Substitutions in a nanobody designed against Hsp15

The target is Hsp15, a ribosome-associated heat shock protein, here from Alphaproteobacteria.

Target sequence: MSDGGPSLRVDKWLWQARFFKSRTLAGKFVQTGKLHMDGETVTKAHHLVRPGDVLTFPQGPHMRVIQILALGTRRGPAPEARTLYEDLAPPQPKAKPGDNPDLPAPVALRERGSGRPTKTQRRALDKLREWD

Starting nanobody: EVQLVESGGGLVQPGGSLTLSCAASGFPIIGKIMAWYRQAPGKKRELVAGITAVGVTDYMDSVKGRFTISRDNAKNSVYLQMNSLRAEDTAVYYCATKYSEDGIDTVVWGQGTLVTVSS

The predicted pose of the binder on its target:
């Protein structure tokens, strides 16, 4: 059975989605080991991503949690780039002094119990058996 | 300090229900796969349920349809709703996740919460 559906290198996708100004910068960032897919570290710039995958990485003062919606065909303008993903942890204004600093930024959570796992999500779930 | 703390365990009759909670501190759970494990006396620890960053779940066969894992990223917590409990569900239940620092992944375990299913 052939691989299910299209995929794209993570460095190219990050560049198309405008998280990095160049593909070279995206690739170097991936190689730092700060990019994760459902808790698994990704270090290879050519690692393949698919719609539905969730990327977690630092960007400036923020931790980004991004679900890929589409792979895209080019690095278009910012409104087009924003259609390629859903931001699950959009940046929030800094909390006032005295706010609870232990809580993460609010995220709108949709029920996902009937959704299909991506290859990465399935593999991560399967690997849970090895954590013990 | 990075930790997971389970709660909600206790004594329950067969057929009963119980909700376990797992609160994380020192790190956000958003973006992380979270899981519940259990260890019965004299047995190997086993995976009970897992949940991805976007809420995709998986369960061991013996608990499917009875247990539900869920997450609340705003409260930095994960839950296990246990219904139709059986004697064989008696165990210490643990919450776990991978925590990554400088490209190195480690598994963080909670201290556990005891669930006893008995008449």
């Amino acid at each position: 059975m052939s691989d299910g559906g299209p995929s794209l290198r993570v460095d190219k996708w990050l560049w198309q989605a405008r998280f990095f100004k160049s593909r070279t910068l995206a690739g170097k960032f991936v190689q730092t080991g700060k990019l994760h897919m459902d808790g698994e570290t990704v270090t290879k710039a050519h690692h393949l991503v698919r719609p539905g995958d969730v990327l977690t990485f630092p960007q400036g003062p923020h931790m980004r949690v991004i679900q890929i919606l589409a792979l895209g065909t080019r690095r278009g303008p910012a409104p087009e780039a924003r259609t390629l993903y859903e931001d699950l942890a959009p940046p929030q204004p800094k909390a006032k002094p005295g706010d609870n600093p232990d809580l993460p930024a609010p995220v709108a959570l949709r029920e996902r119990g009937s959704g299909r796992p991506t290859k990465t999500q399935r593999r991560a779930l399967d690997k849970l058996r090895e954590w013990d | 300090e990075v930790q997971l703390v389970e709660s909600g365990g206790g004594l329950v009759q067969p057929g009963g229900s119980l909700t376990l909670s797992c609160a994380a501190s020192g790190f956000p759970i958003i973006g992380k796969i979270m899981a519940w494990y259990r260890q019965a006396p004299g047995k190997k620890r086993e995976l009970v349920a897992g949940i991805t960053a976007v809420g995709v779940t998986d369960y061991m066969d013996s608990v499917k349809g009875r247990f539900t894992i869920s997450r609340d990223n705003a409260k930095n917590s994960v839950y296990l709703q246990m219904n139709s409990l059986r004697a064989e569900d008696t165990a210490v239940y643990y919450c776990a996740t991978k925590y990554s620092e400088d490209g190195i992944d480690t598994v963080v375990w909670g201290q556990g919460t005891l669930v006893t299913v008995s008449s």

The site combines the target's C-terminal helical region, including Q121, L125, L128 and W131, with a loop around H36 and T41 and a nonpolar patch at V65 and A89. Numbering is sequential along each chain, rather than by an antibody scheme. All structures and binding outcomes here come from computation, not experiment. Each mutant is compared with the parent sequence, the best design so far, and its substitutions are discarded unless stated otherwise.

1. V56R, in CDR2, is predicted to bind worse. The valine rests against target P117, whereas the arginine mutant cannot be placed reliably. A long, charged side chain may fit this position poorly.

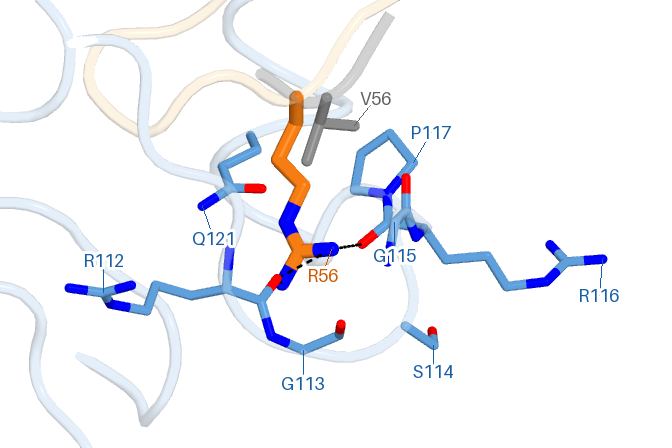
V56R near target R116, P117 and Q121, with the old side chain gray, the new one orange and target residues blue. Dashes in these pictures mark polar contacts in a single prediction; only those that persist from model to model count as bonds in the text.

2. T52S, in CDR2, greatly outperforms the starting design in silico and is carried forward. Serine keeps the packing against target Q121 and L125 and adds a hydrogen bond to Q121. Binder V54 and V56 also gain contact with Q121, while binder V56, D58 and W109 lose contact with target P117, L125 and W131, respectively. This resettling around Q121 may contribute to the gain.

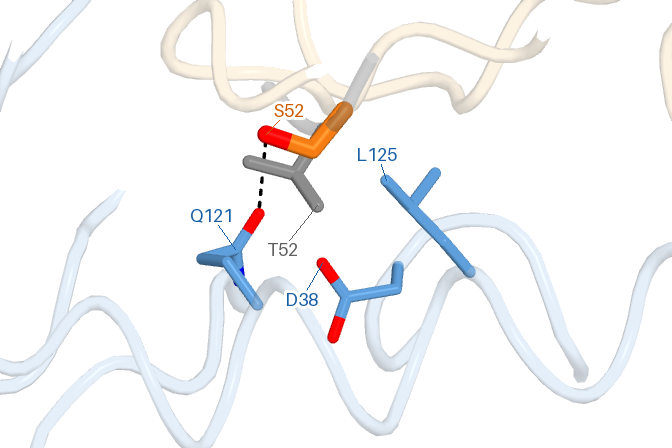
T52S with target Q121 and L125.

3. With D58K, in CDR2, the nanobody is much less likely to bind, by the model. The aspartate lies near the like-charged target D126 but forms a salt bridge with target R129. No dependable complex emerges with lysine, suggesting that the nearby arginine matters more than the nearby acid.

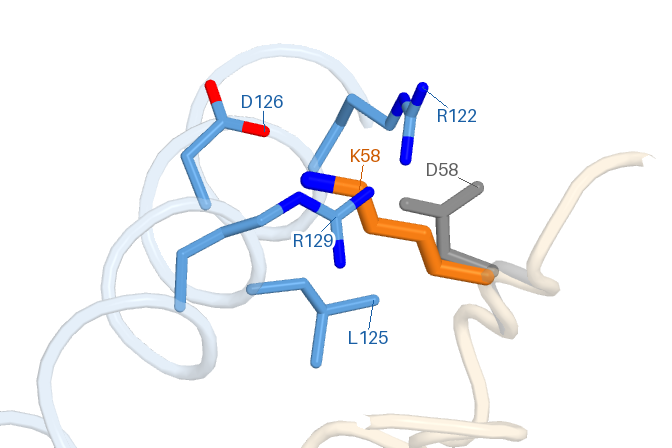
D58K superimposed on the parent pose, with target D126 and R129.

4. S52T in CDR2 and D105N in CDR3 together underperform in silico. Threonine keeps the serine's contacts. Asparagine still hydrogen-bonds to target T41 and touches E40, but lacks the aspartate's bond to the T41 backbone. Binder D58 also loses its salt bridge. Neither substitution can be blamed alone.

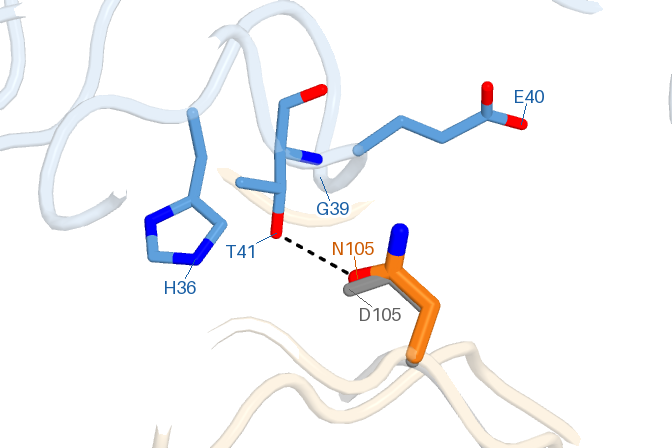
D105N with target E40 and T41.

5. Combining D58K with K98R, in CDR3, makes predicted binding far worse. In the parent sequence, D58 pairs with target R129, while K98 pairs with target E40 and lies against W131. The mutant has no reliable placement. Because D58K alone does similar harm, little can be said about arginine.

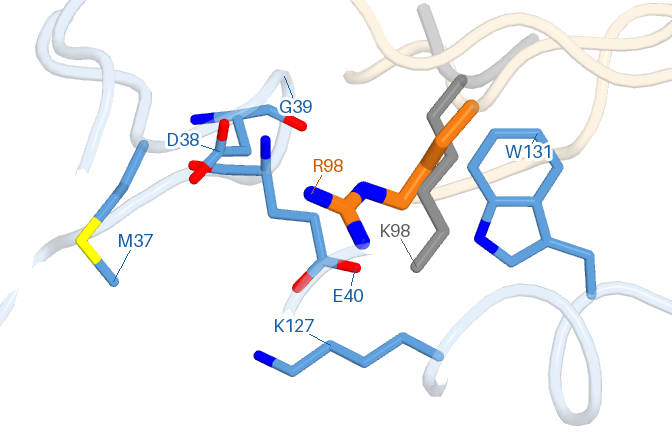
K98R superimposed on the parent pose, with target E40 and W131.

6. The mutant carrying I33F in CDR1 and V54D in CDR2 underperforms severely in silico. I33 nestles among target D38, A124, L125, L128 and W131, and binder V54 touches target Q121. The mutant's binding mode is uncertain. Crowding by the ring or the cost of burying a charge could be responsible.

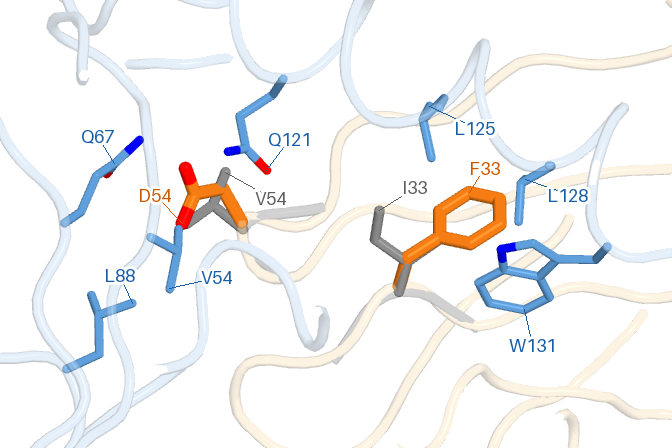
I33F and V54D superimposed on the parent pose, with target Q121, L125, L128 and W131.

7. I30T in CDR1 with V107M in CDR3 is predicted to bind much worse. Threonine retains the isoleucine's contact with target V65 but loses A89. Methionine, like valine, meets target W131, although binder A96 no longer does. Poorer nonpolar packing at either place could explain the decline.

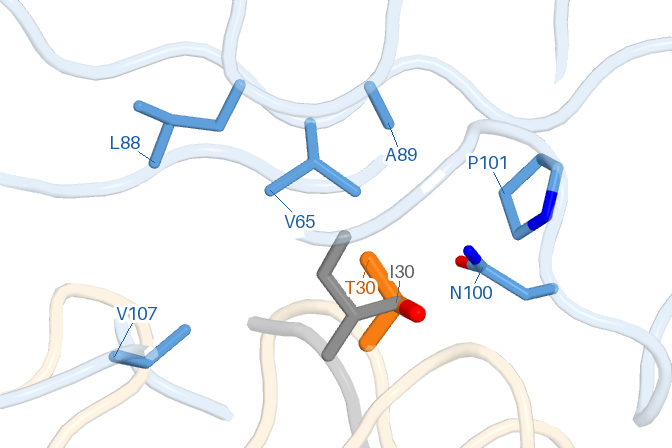
I30T with target V65, L88 and A89.

8. By the model, K98L and S100K, both in CDR3, make binding far less likely, and no trustworthy complex results. Leucine cannot reproduce the salt bridge to target E40. Lysine may be too long to replace S100, which sits against target H36 and hydrogen-bonds to T41 and the G39 backbone.

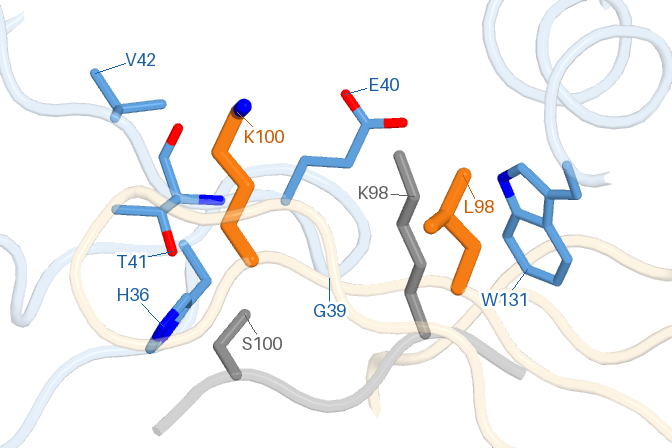
K98L and S100K superimposed on the parent pose, with target H36, E40, T41 and W131.

9. V56S underperforms the parent sequence by a wide margin in silico. Valine contacts target T118, Q121 and R122, but serine reaches only P117, and binder S52 stops packing against target Q121. A compact nonpolar side chain appears to help seat CDR2 on the helix.

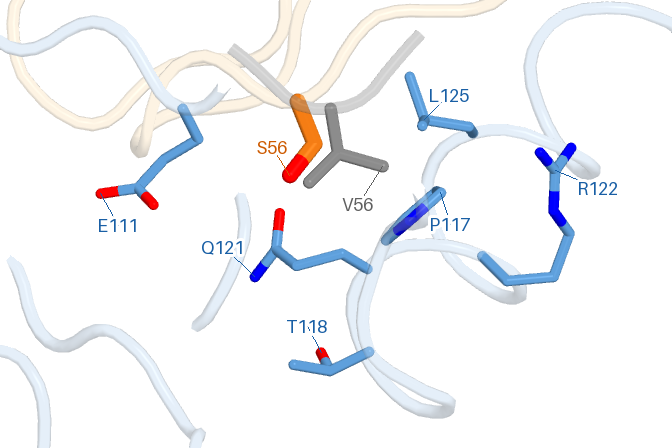
V56S with target P117, T118, Q121 and R122.

10. Pairing S52T with D105P gives much worse predicted binding and no settled placement. In the parent sequence, these positions hydrogen-bond to target Q121 and T41, respectively. Proline lacks the aspartate's polar group and may distort CDR3, though its effect is not isolated.

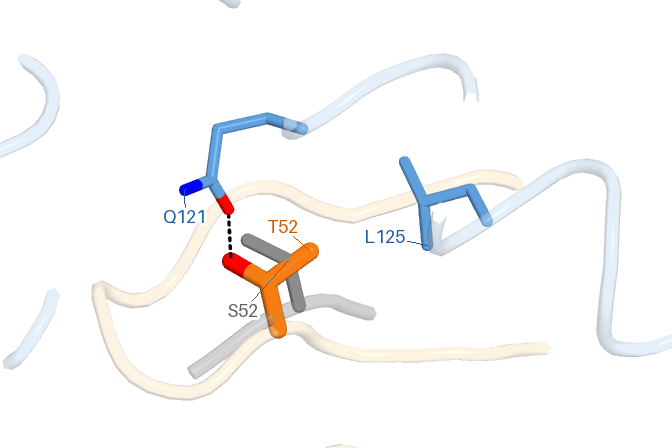
S52T with target Q121 and L125.

11. G50Y, in CDR2, is far less likely to bind, by the model. Glycine only grazes target L125 and L128, and the mutant cannot be positioned with confidence. There is probably no room for a ring between the nanobody and the helix.

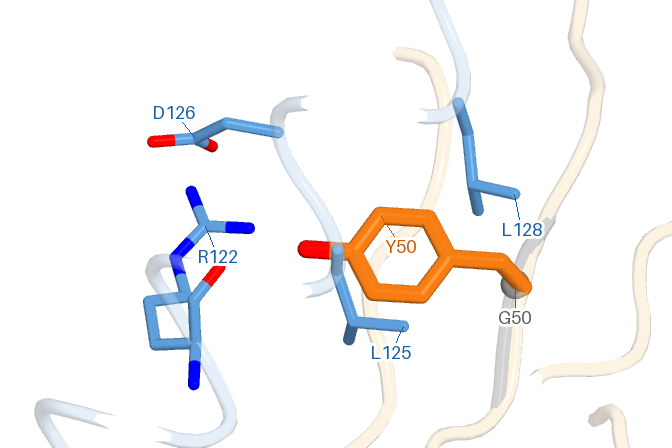
G50Y superimposed on the parent pose, with target L125 and L128.

12. D105L is predicted to bind worse. Leucine lies against target E40 and T41 but cannot make the aspartate's hydrogen bonds. Binder S100 also loses its packing with target H36 and its bond to T41. A new contact between binder D58 and target L125 apparently does not compensate.

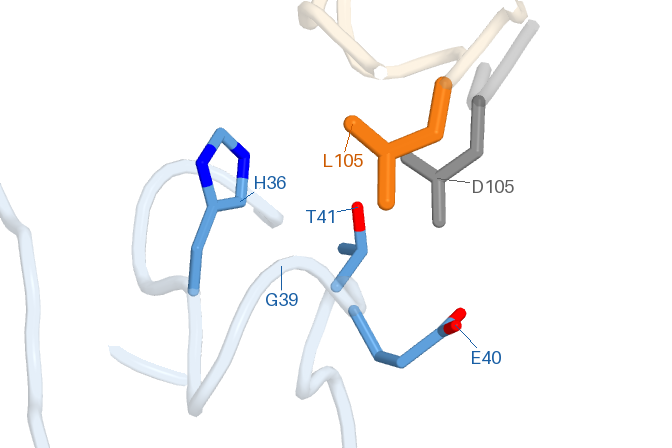
D105L with target H36, E40 and T41.

13. Together, G31S in CDR1 and K98H strongly underperform in silico, leaving the binding mode unresolved. G31 brushes target D38, G39, V54, T56 and V65, so space there may be limited. Histidine, shorter than lysine and mostly neutral, is unlikely to preserve the salt bridge to target E40.

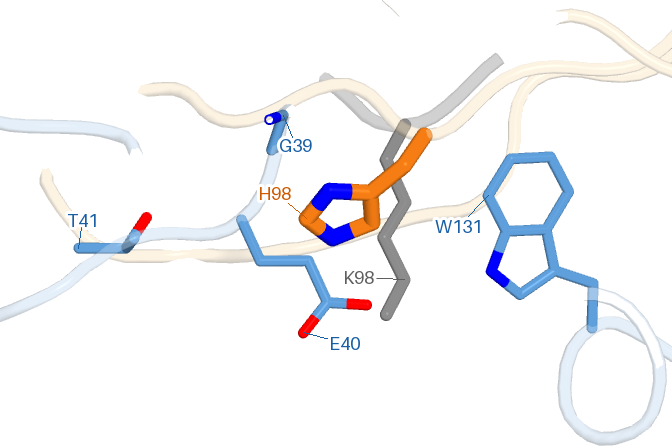
K98H with target E40 and W131.

14. Y99H with G103N, both in CDR3, is predicted to bind better, and this mutant becomes the parent sequence. Neither residue at position 99 touches the target consistently. G103 only skims target G33 and T41, whereas asparagine packs against G33 and hydrogen-bonds to the T32 backbone. That bond is a plausible explanation, but the substitutions are not tested separately.

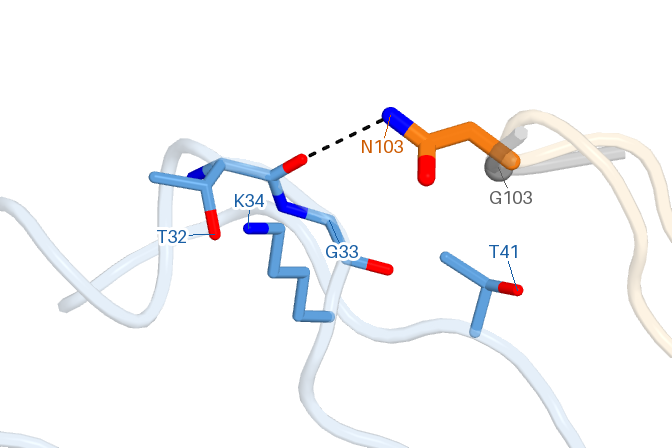
G103N with target T32, G33 and T41.

15. D105G makes binding much less likely, by the model. Aspartate packs against target E40 and T41 and bonds to the T41 side chain and backbone, while glycine keeps no stable contact. Added flexibility in CDR3 may compound the loss.

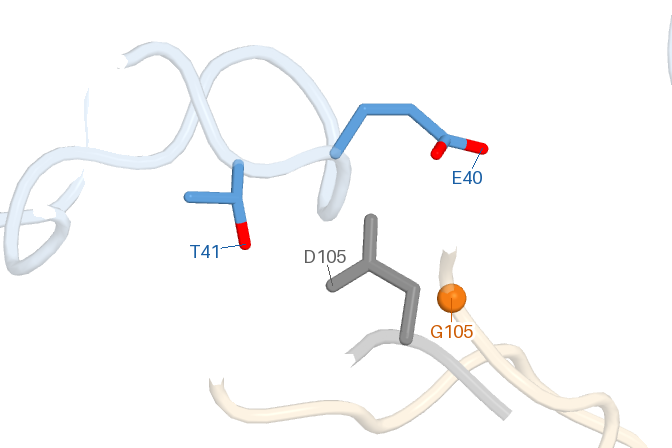
D105G with target E40 and T41.

16. S52T alone performs about the same as the parent sequence in silico. Both residues hydrogen-bond to target Q121 and pack against Q121 and L125. Serine's large advantage in mutant 2 therefore seems to depend on the surrounding sequence, for reasons these contacts do not reveal.

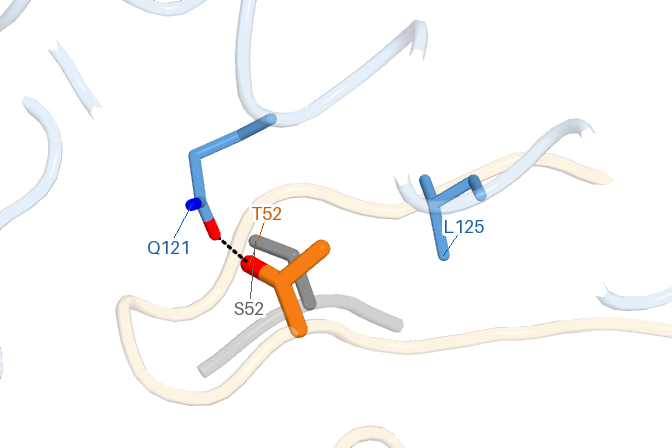
S52T with target Q121 and L125.

17. Predicted binding is far worse with I30Y and S100T. Tyrosine keeps contact with target V65 and exchanges A89 for M63 and Q92. Threonine preserves the serine's hydrogen bonds to target H36 and T41. Losing target A89 echoes mutant 7, but the contacts do not clearly explain so large a decline.

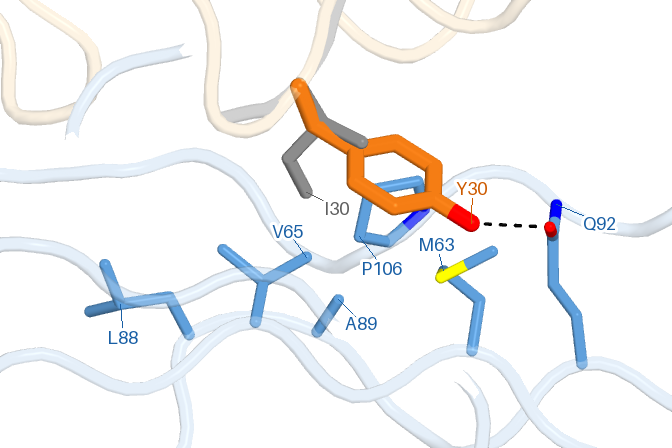
I30Y with target M63, V65, A89 and Q92.

18. V54Y with K98N greatly underperforms in silico and yields no convincing complex. Tyrosine may be too bulky where valine meets target Q121. Asparagine lacks the charge and reach with which lysine engages target E40 and W131. Either change could account for the result.

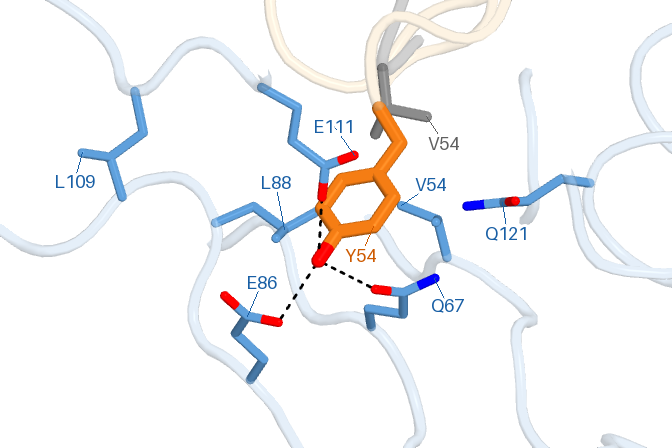
V54Y with target V54, Q67, L88 and Q121.

The best design is mutant 14, which carries T52S, Y99H and G103N. It is predicted to bind far better than the starting nanobody, with moderate confidence in the modelled interface.

Final sequence: EVQLVESGGGLVQPGGSLTLSCAASGFPIIGKIMAWYRQAPGKKRELVAGISAVGVTDYMDSVKGRFTISRDNAKNSVYLQMNSLRAEDTAVYYCATKHSEDNIDTVVWGQGTLVTVSS

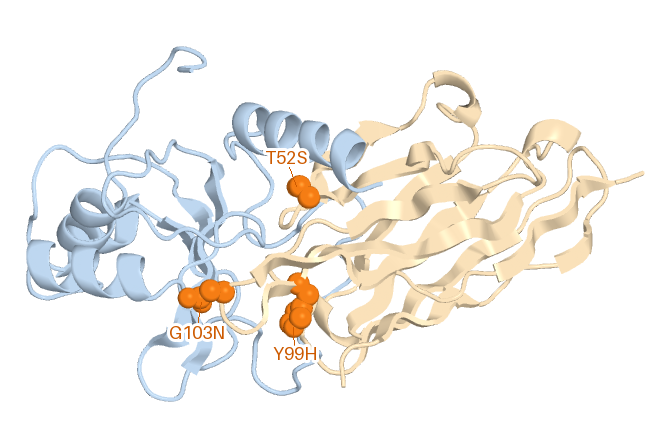
The final complex, with the target pale blue, the binder pale orange and side chains that differ from the start as orange spheres.

The predictions favor a binder that meets the target's helix with a close-fitting, largely nonpolar surface. Binder I33, A35, Y37, L47 and V107 together cover target L125, L128 and W131, with glycine at binder position 50 apparently leaving room. Compact nonpolar side chains suit binder positions 54 and 56 beside target Q121, and position 30 beside target V65 and A89. A small hydroxyl side chain suits binder position 52, where serine and threonine are comparable in the final design.

Around this core, the predictions favor matched charges, with binder R45, D58 and K98 facing target D132, R129 and E40, respectively. They also favor short polar side chains in CDR3, where S100, N103 and D105 hydrogen-bond to the target between T32 and T41. They disfavor a ring at binder position 50, arginine or serine at 56, charge reversal at 58 and loss of the polar group at 105. Replacing binder I30 or K98, or placing rings at 33 or 54, also appears unfavorable, although that evidence comes only from paired substitutions.